# Antibody variants against ribonuclease VapC

The antibody Fv considered here covers a surface of helices and loops on ribonuclease VapC from Acidobacteriota. Acidic side chains are plentiful there, mixed with a few basic and hydrophobic ones.

Target sequence: MKIVLDTNVLVAAMIARGVCADLFERVIADHELMLSPHILGEFERVMISKFKFDKARVERSLALFRRVGQIVMPEPLAEPVCRDRDDDAVLALAQSSGADCLVTGDDDLLILGSFRRIPIISPRTFLTFEPLHDAE

Starting binder: VH: QVQLQQSGADLVRPGASVKLSCTASGFVDISTKTHWVKQRPEQGLEWIGRIKPYNDSTKYAPKFQDKATLTADTSSNTAYLQLSSLTSEDTAVYYCGRGFSIESWGQGTTLTVSS VL: DIVMTQSQKLMSTSVGDRVSITCKASQIVNKLLAWYQQKPGQSPKPLIYLASIRHTGVPDRFTGSGSGTDFTLTINNVQSDDLADYFCLQGYQYPDTFGAGTKLELK

Modelled complex:
């Protein structure tokens, strides 16, 4: 499957072991991780500015993402969907990449349920959803 | 589910500042927004703003833009509402809320601004 | 700002009745509307999100309907425990805005 992981999922995966770390490892092993410059830029800014990771550590994570993921330059959405512009950028990636699902912890995205028939699900729901999808 | 514990009631003088806290426990997700809501008997519920703890992104209602400052500390799962230049109009109960729309609510903090 | 109007400020009812509480938005909010119950001295309690979906633990006698600008919370077979204030909230456009509330009381 083609999977978009929202920035909040990538941040959670890199700061601690847990559901998001397990999810990330499964996606890079068994699926195609779809990325954009927007997600990578936000990840870098957040890890340095909020979590105070040194630049070398952040660069290793970004190098990993570029190696295991596919970078897409999405076309902007034709019209606003979410009240937050950053959320629209994630939807634009999901649409432009032909994603099979979008995984996020953001309530403003989760409330949509789906976008252009692309399911929007939580990290915990993805771990349940993936076994059913693979069985097809 | 997430439980939210707010700081205790506070009595402050006009012109001062105050910092209210909201600590989350249970299943806490750094991607979940924290909202702040003001309640007064005659004016009902007013949304102050929200903060995204994972990146500190904030949005404020226009009337609170110069009154309120939202911050978050992910290491302690605590969000803060700072109110400045207090007046009697700031006397209210203040709620924090988290999750879908606002599905979890704190118990409220009563702030009294009195000369 | 989107103004949320609850035209009924006070509704009198009896146990067992069916009550409808309305909320009208000044602009389209699609289905991004929630309903809350609040009793004196307590925090708001979530009832409905996405106009019509009940939160976990909310009894089936509470139903939400509507989309766009006109929304209704319906309480079937009113119980004494349902006597409270009821508020709508839109989350479609910043700032989030609440209705002024509808108080439900016994006749």
């Amino acid at each position: 499957m083609k999977i978009v992981l929202d920035t909040n999922v990538l941040v959670a995966a890199m700061i601690a072991r847990g559901v998001c770390a397990d999810l990330f490892e499964r996606v890079i092993a068994d699926h195609e991780l779809m990325l954009s410059p927007h997600i990578l830029g936000e990840f870098e800014r957040v890890m340095i500015s909020k979590f105070k990771f040194d630049k070398a550590r952040v660069e290793r994570s970004l190098a990993l993402f570029r190696r295991v993921g596919q970078i897409v330059m999405p076309e902007p959405l034709a019209e606003p969907v979410c009240r937050d512009r950053d959320d629209d950028a994630v939807l634009a990636l999901a649409q432009s990449s032909g994603a099979d699902c979008l995984v996020t912890g953001d309530d403003d995205l989760l409330i949509l349920g789906s976008f252009r028939r692309i399911p929007i699900i939580s990290p915990r729901t993805f771990l349940t959803f993936e076994p059913l999808h693979d069985a097809e | 589910q997430v439980q939210l514990q707010q700081s205790g009631a506070d009595l402050v003088r006009p012109g001062a500042s105050v910092k209210l806290s909201c600590t989350a426990s249970g299943f806490v997700d750094i991607s979940t927004k924290t909202h702040w809501v003001k309640q007064r008997p005659e004016q009902g519920l007013e949304w102050i703003g929200r903060i995204k703890p994972y990146n500190d992104s904030t949005k404020y209602a226009p009337k609170f833009q110069d009154k309120a400052t939202l911050t978050a500390d992910t290491s302690s799962n605590t969000a803060y509402l700072q109110l400045s230049s207090l007046t009697s109009e700031d006397t209210a109960v203040y709620y924090c809320g988290r999750g879908f729309s606002i599905e979890s609510w704190g118990q409220g903090t009563t702030l009294t601004v009195s000369s | 700002d989107i103004v949320m109007t609850q035209s009924q400020k006070l509704m009198s009812t009896s146990v067992g009745d069916r009550v409808s509480i309305t909320c009208k938005a000044s602009q389209i909010v699609n289905k991004l509307l929630a309903w809350y119950q609040q009793k004196p001295g307590q925090s708001p309690k979530p009832l409905i999100y996405l106009a019509s979906i009940r939160h976990t633990g909310v009894p089936d006698r509470f139903t939400g309907s509507g989309s766009g600008t006109d929304f209704t919370l319906t309480i079937n077979n009113v119980q004494s425990d349902d006597l409270a204030d009821y508020f709508c909230l839109q989350g479609y456009q910043y700032p989030d805005t609440f209705g002024a509330g509808t108080k439900l009381e016994l006749k």

All structures and binding effects described here are computed, not measured in a laboratory. Binder residues are marked HC (heavy chain) or LC (light chain), and unmarked residues belong to the target. Numbering is sequential along each chain. Each variant is built on, and compared with, the best design so far, called the incumbent.

## Variant 1

Q: HC Gly99 only grazes Asp107. What does HC G99S do?

A: Predicted affinity is lower, and the edit is dropped. The serine hydrogen-bonds to Asp107, and HC Thr74 gains contact with Phe51, so the contacts do not explain the loss.

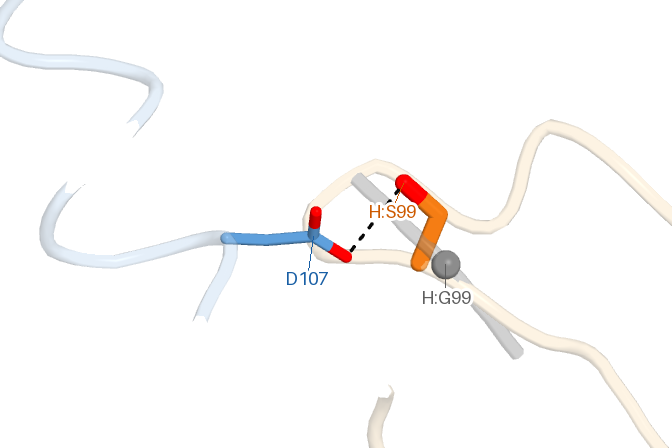
HC G99S beside Asp107, with the old side chain in gray, the new one in orange and the target in blue. The close-ups each come from a single predicted structure, whose polar contacts are dashed; some don't hold up in repeat predictions, and the text doesn't count them.

## Variant 2

Q: HC Ile30 rests against Ala12, and LC Asp96 forms a salt bridge with Arg83. How do HC I30T and LC D96N fare together?

A: The variant is predicted to bind far more weakly and is set aside. No reliable model of the complex emerges. Losing hydrophobic contact, charge pairing or both could be responsible.

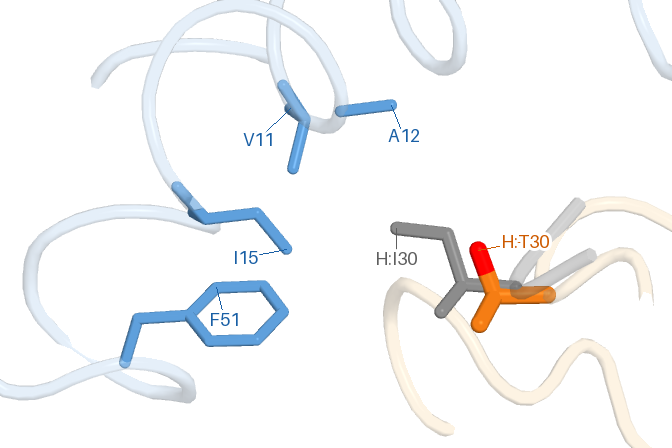
HC I30T with Val11, Ala12, Ile15 and Phe51.

## Variant 3

Q: What happens when LC D96P alone replaces the aspartate paired with Arg83?

A: Predicted affinity is much lower, so the aspartate stays. Proline makes no lasting target contact, and LC Tyr94 loses its hydrogen bond to Asp84. Proline offers Arg83 no polar side chain and may also distort the binder's loop.

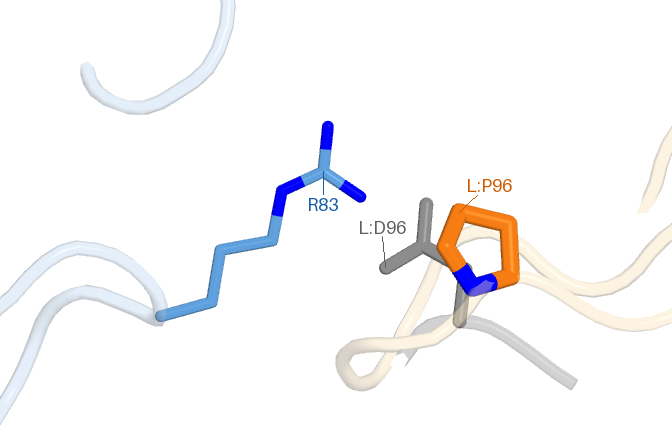
LC D96P beside Arg83.

## Variant 4

Q: HC Lys33 forms salt bridges with Asp106 and Asp108, while LC Leu32 scarcely reaches Ile111. What follows from HC K33S with LC L32F?

A: This variant is predicted to bind more tightly and becomes the incumbent. The serine hydrogen-bonds to Asp107 through both backbone and side chain, and the phenylalanine lies against Ile111. HC Lys52 picks up the salt bridge to Asp108, and HC Phe100 meets Arg83. These gains plausibly outweigh the lysine's loss, though neither edit can be credited alone.

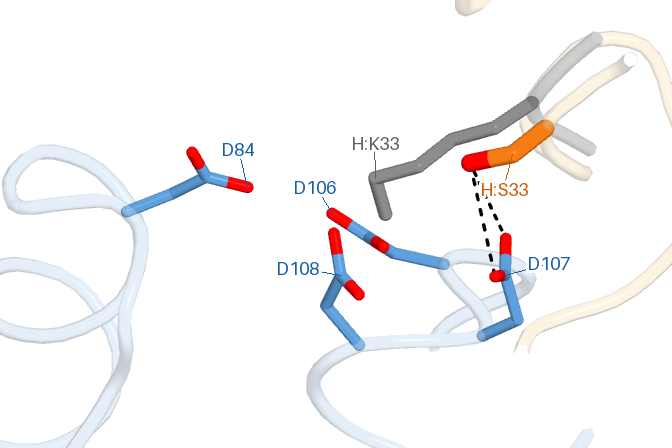
HC K33S with Asp84, Asp106, Asp107 and Asp108.

## Variant 5

Q: LC Tyr92 has only marginal contact with Arg83. What is the effect of LC Y92H?

A: Predicted affinity is higher, and the edit is carried forward. Histidine's contact with Arg83 is just as marginal, leaving the gain unexplained.

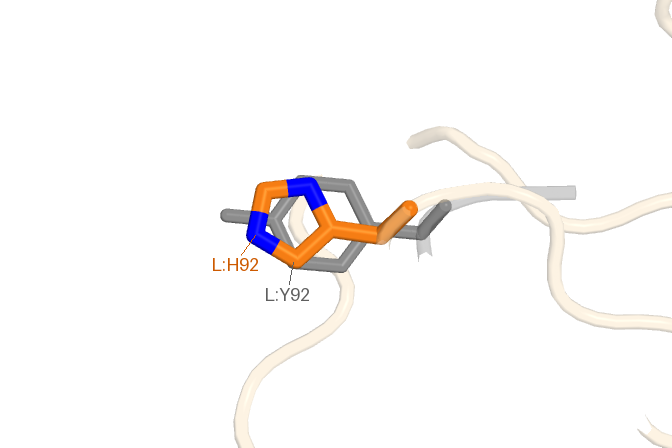
LC Y92H, with no target residue near enough to draw.

## Variant 6

Q: HC Asn55 hydrogen-bonds to Glu42, and HC Asp56 lies against Lys50 in a salt bridge. What do HC N55D and HC D56G do together?

A: Far weaker binding is predicted, and the incumbent stands. The complex cannot be modelled with confidence. Placing a negative charge near Glu42 and removing one from Lys50 could both hurt.

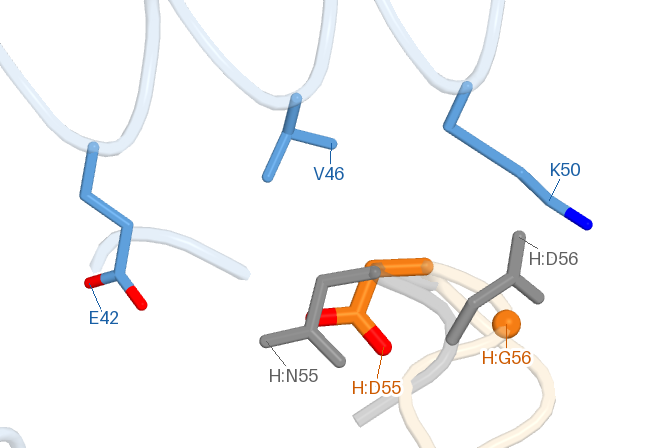
HC N55D and HC D56G with Glu42, Val46 and Lys50.

## Variant 7

Q: HC Ser31 sits against Asn8 and Gly105 and hydrogen-bonds to the backbone of Gly105 and Asp106. How does HC S31A compare?

A: With higher predicted affinity, it becomes the incumbent. Alanine gives up those hydrogen bonds but fits against Asn8, Gly105 and Asp106. The hydroxyl's bonds may not have repaid the cost of stripping away its water.

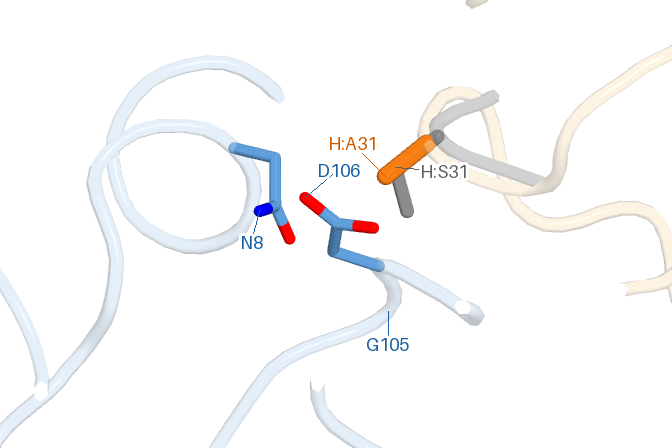
HC S31A with Asn8, Gly105 and Asp106.

## Variant 8

Q: The backbone of LC Gly91 hydrogen-bonds to Arg83. What does LC G91K do?

A: Predicted affinity is about the same, so glycine stays. The backbone bond survives, but lysine puts a like charge near Arg83. HC Phe100 loses contact with Arg83, and LC Tyr49 replaces LC Phe32 against Ile111, perhaps offsetting the losses.

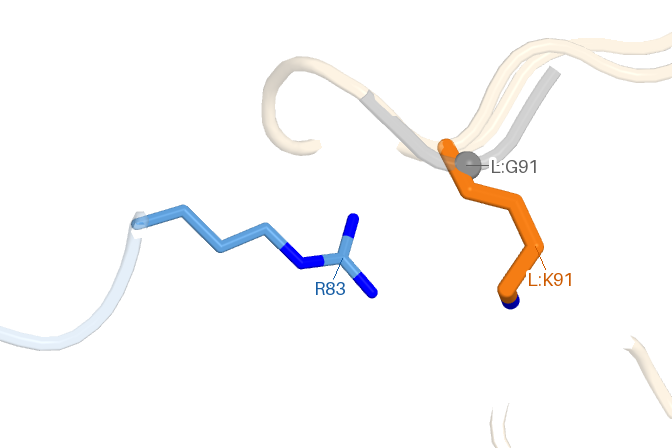
LC G91K beside Arg83.

## Variant 9

Q: HC Ala31 nestles against Asn8, Gly105 and Asp106. What follows from HC A31G?

A: The variant is predicted to bind about as tightly, and alanine is retained. Glycine only skims the target, but HC Thr32 now hydrogen-bonds to the Gly105 backbone and HC Ile30 reaches Val11. These neighbors may compensate for the missing methyl group.

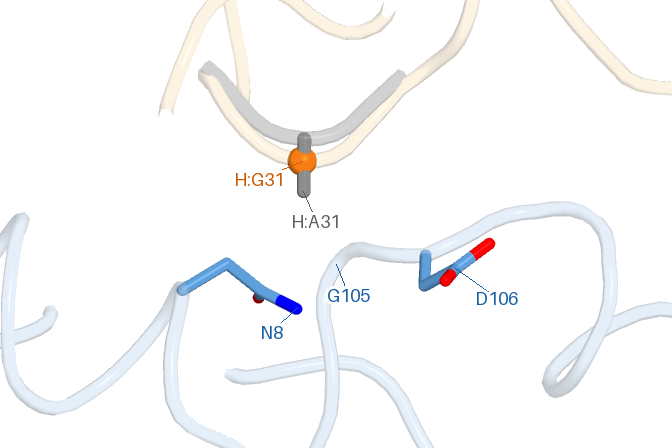
HC A31G with Asn8, Gly105 and Asp106.

## Variant 10

Q: HC Asn55 hydrogen-bonds to Glu42. How does HC N55Y fare?

A: Predicted affinity is far lower, and the edit is discarded. Tyrosine hydrogen-bonds to Asp6 and Asn8 instead, while contacting Asn8, Glu42 and Asp106. Other contacts shift, and HC Pro53 loses its backbone bond to Lys50. The large ring probably displaces the surrounding loops, costing more than its new contacts return.

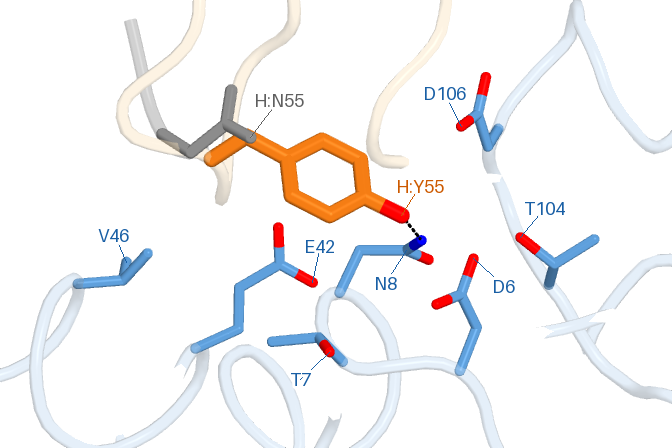
HC N55Y amid residues including Asp6, Asn8, Glu42 and Asp106.

## Variant 11

Q: LC Asp96 pairs its charge with Arg83. What is the effect of LC D96Q?

A: Little changes in predicted affinity, and the incumbent remains. Glutamine hydrogen-bonds to Arg83, which also gains a bond from LC Tyr94. Set beside the proline result, this suggests that a polar partner can suffice without a negative charge.

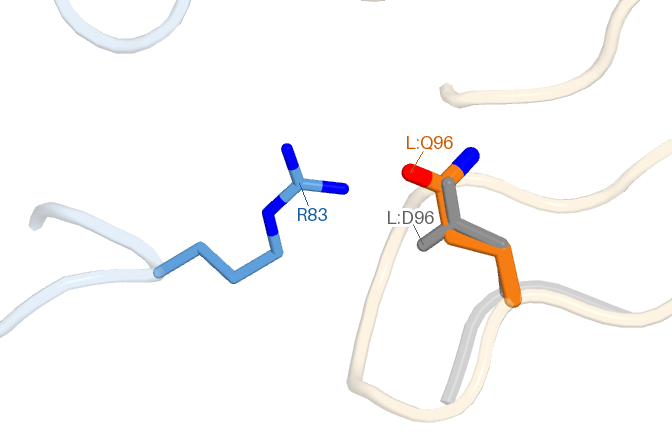
LC D96Q beside Arg83.

## Variant 12

Q: LC Gln93 just brushes Arg83. What does LC Q93Y do?

A: Predicted affinity is essentially unchanged, so glutamine stays. Tyrosine engages Arg83 no more closely, suggesting that this side chain contributes little.

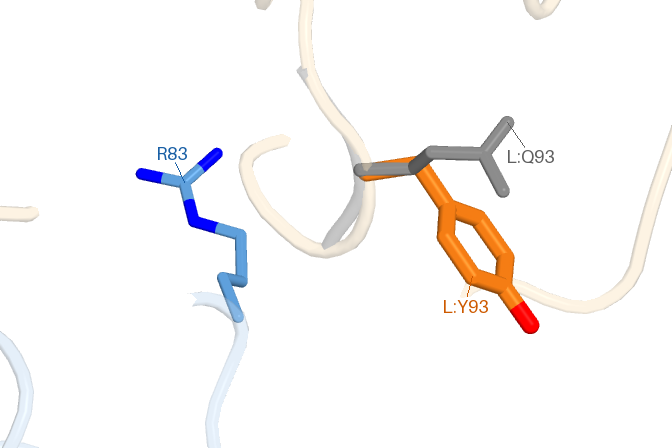
LC Q93Y beside Arg83.

## Variant 13

Q: HC Asp56 rests on Lys50 and forms a salt bridge with it. How does HC D56Y compare?

A: It is predicted to bind more weakly and is not kept. Tyrosine still lies against Lys50 but cannot pair with its charge, which likely accounts for the loss.

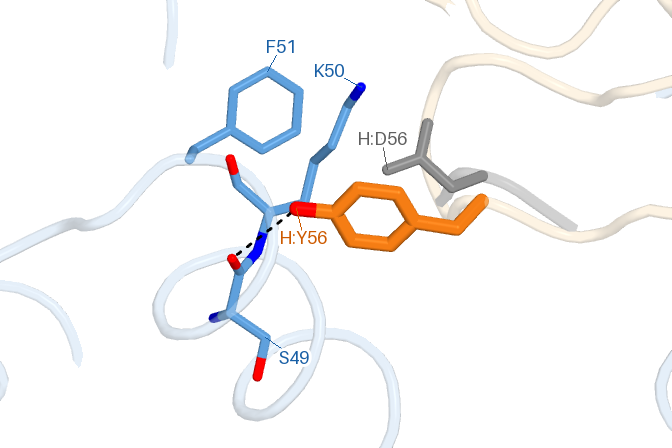
HC D56Y with Ser49, Lys50 and Phe51.

## Variant 14

Q: HC Phe27 leans on Arg124, and HC Asn55 hydrogen-bonds to Glu42. What follows from HC F27Y with HC N55A?

A: Predicted affinity is much lower, and both edits are dropped. HC Tyr27 keeps the Arg124 contact, whereas HC Ala55 merely grazes Val46. Glu42 loses its hydrogen bonds from both HC Asn55 and HC Tyr54. That points toward HC N55A, although the edits are not tested separately.

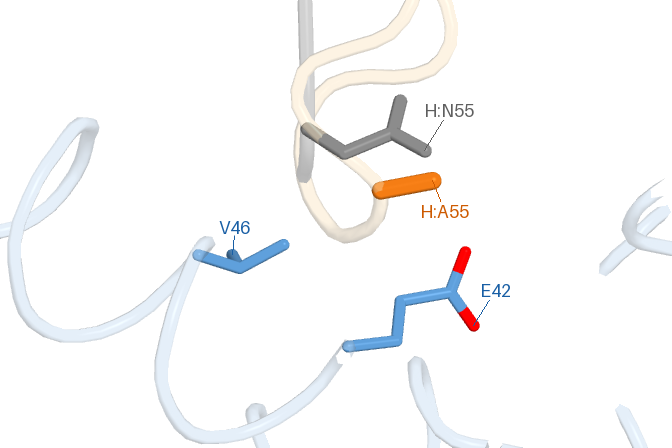
HC N55A with Glu42 and Val46.

## Variant 15

Q: HC Ala31 contacts Asn8, Gly105 and Asp106. What is the effect of HC A31R?

A: The variant is predicted to bind far more weakly, so alanine stays. Arginine retains Asn8 and Gly105 but not Asp106, and HC Asp29, HC Ile30 and HC Lys52 all lose some packing. The site seems too cramped for so long a side chain.

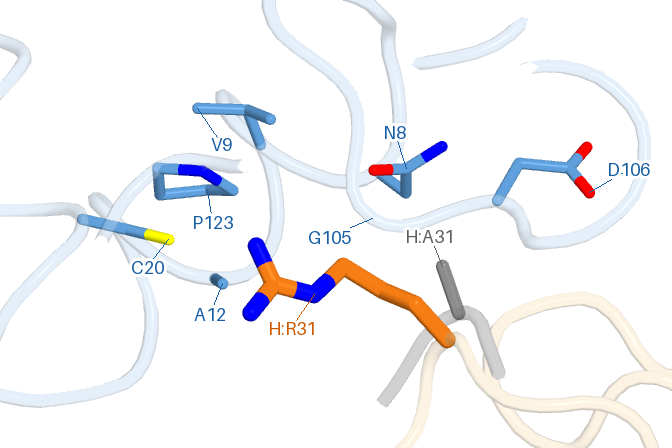
HC A31R amid residues including Asn8, Ala12, Gly105 and Asp106.

## Variant 16

Q: HC Phe27 lies against Arg124. How does HC F27Q fare?

A: Predicted affinity holds roughly level, and phenylalanine is retained. Glutamine also rests on Arg124, so an aromatic ring appears unnecessary here.

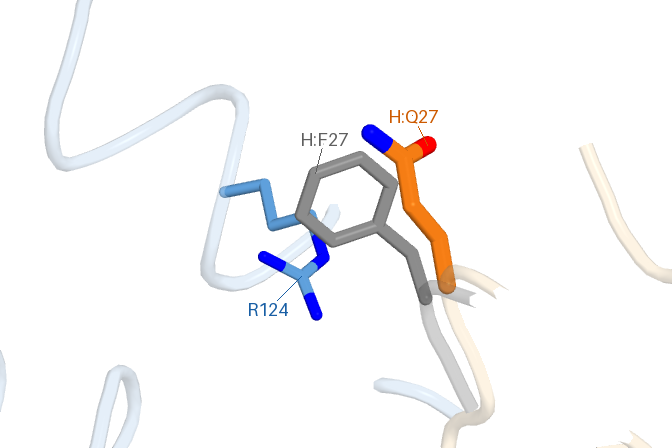
HC F27Q beside Arg124.

## What this target wants

The best design carries HC S31A, HC K33S, LC L32F and LC Y92H, and is predicted to bind far more tightly than the starting binder.

Final binder: VH: QVQLQQSGADLVRPGASVKLSCTASGFVDIATSTHWVKQRPEQGLEWIGRIKPYNDSTKYAPKFQDKATLTADTSSNTAYLQLSSLTSEDTAVYYCGRGFSIESWGQGTTLTVSS VL: DIVMTQSQKLMSTSVGDRVSITCKASQIVNKFLAWYQQKPGQSPKPLIYLASIRHTGVPDRFTGSGSGTDFTLTINNVQSDDLADYFCLQGHQYPDTFGAGTKLELK

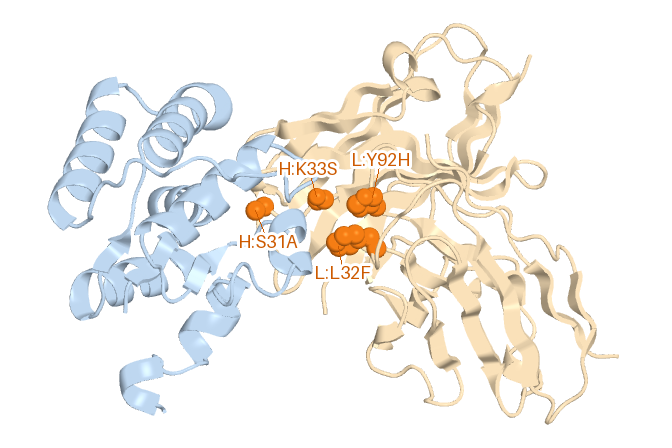
The whole final complex, with the target in pale blue, the binder in pale orange and side chains that differ from the start as orange spheres.

Complementary charges run through the modelled interface. HC Lys52 pairs with Asp84, Asp87, Asp106 and Asp108, and HC Arg50 with Asp84. HC Tyr54, HC Phe100 and LC Tyr94 add aromatic packing and hydrogen bonds. None of these positions is varied here.

Among the edited positions, the predictions favor a tiny side chain without a hydroxyl, alanine or glycine, at HC 31. They favor asparagine at HC 55 for Glu42, an acidic residue at HC 56 for Lys50, and aspartate or glutamine at LC 96 for Arg83. HC Ser33, bonded to Asp107, and LC Phe32, against Ile111, are favored as a pair. LC His92 is preferred for no evident structural reason, while HC 27, LC 91 and LC 93 tolerate the single edits tried.

The predictions argue against bulk at HC 31 or HC 55, proline at LC 96, serine at HC 99, and giving up the hydrogen bonds to Glu42 or the salt bridge to Lys50.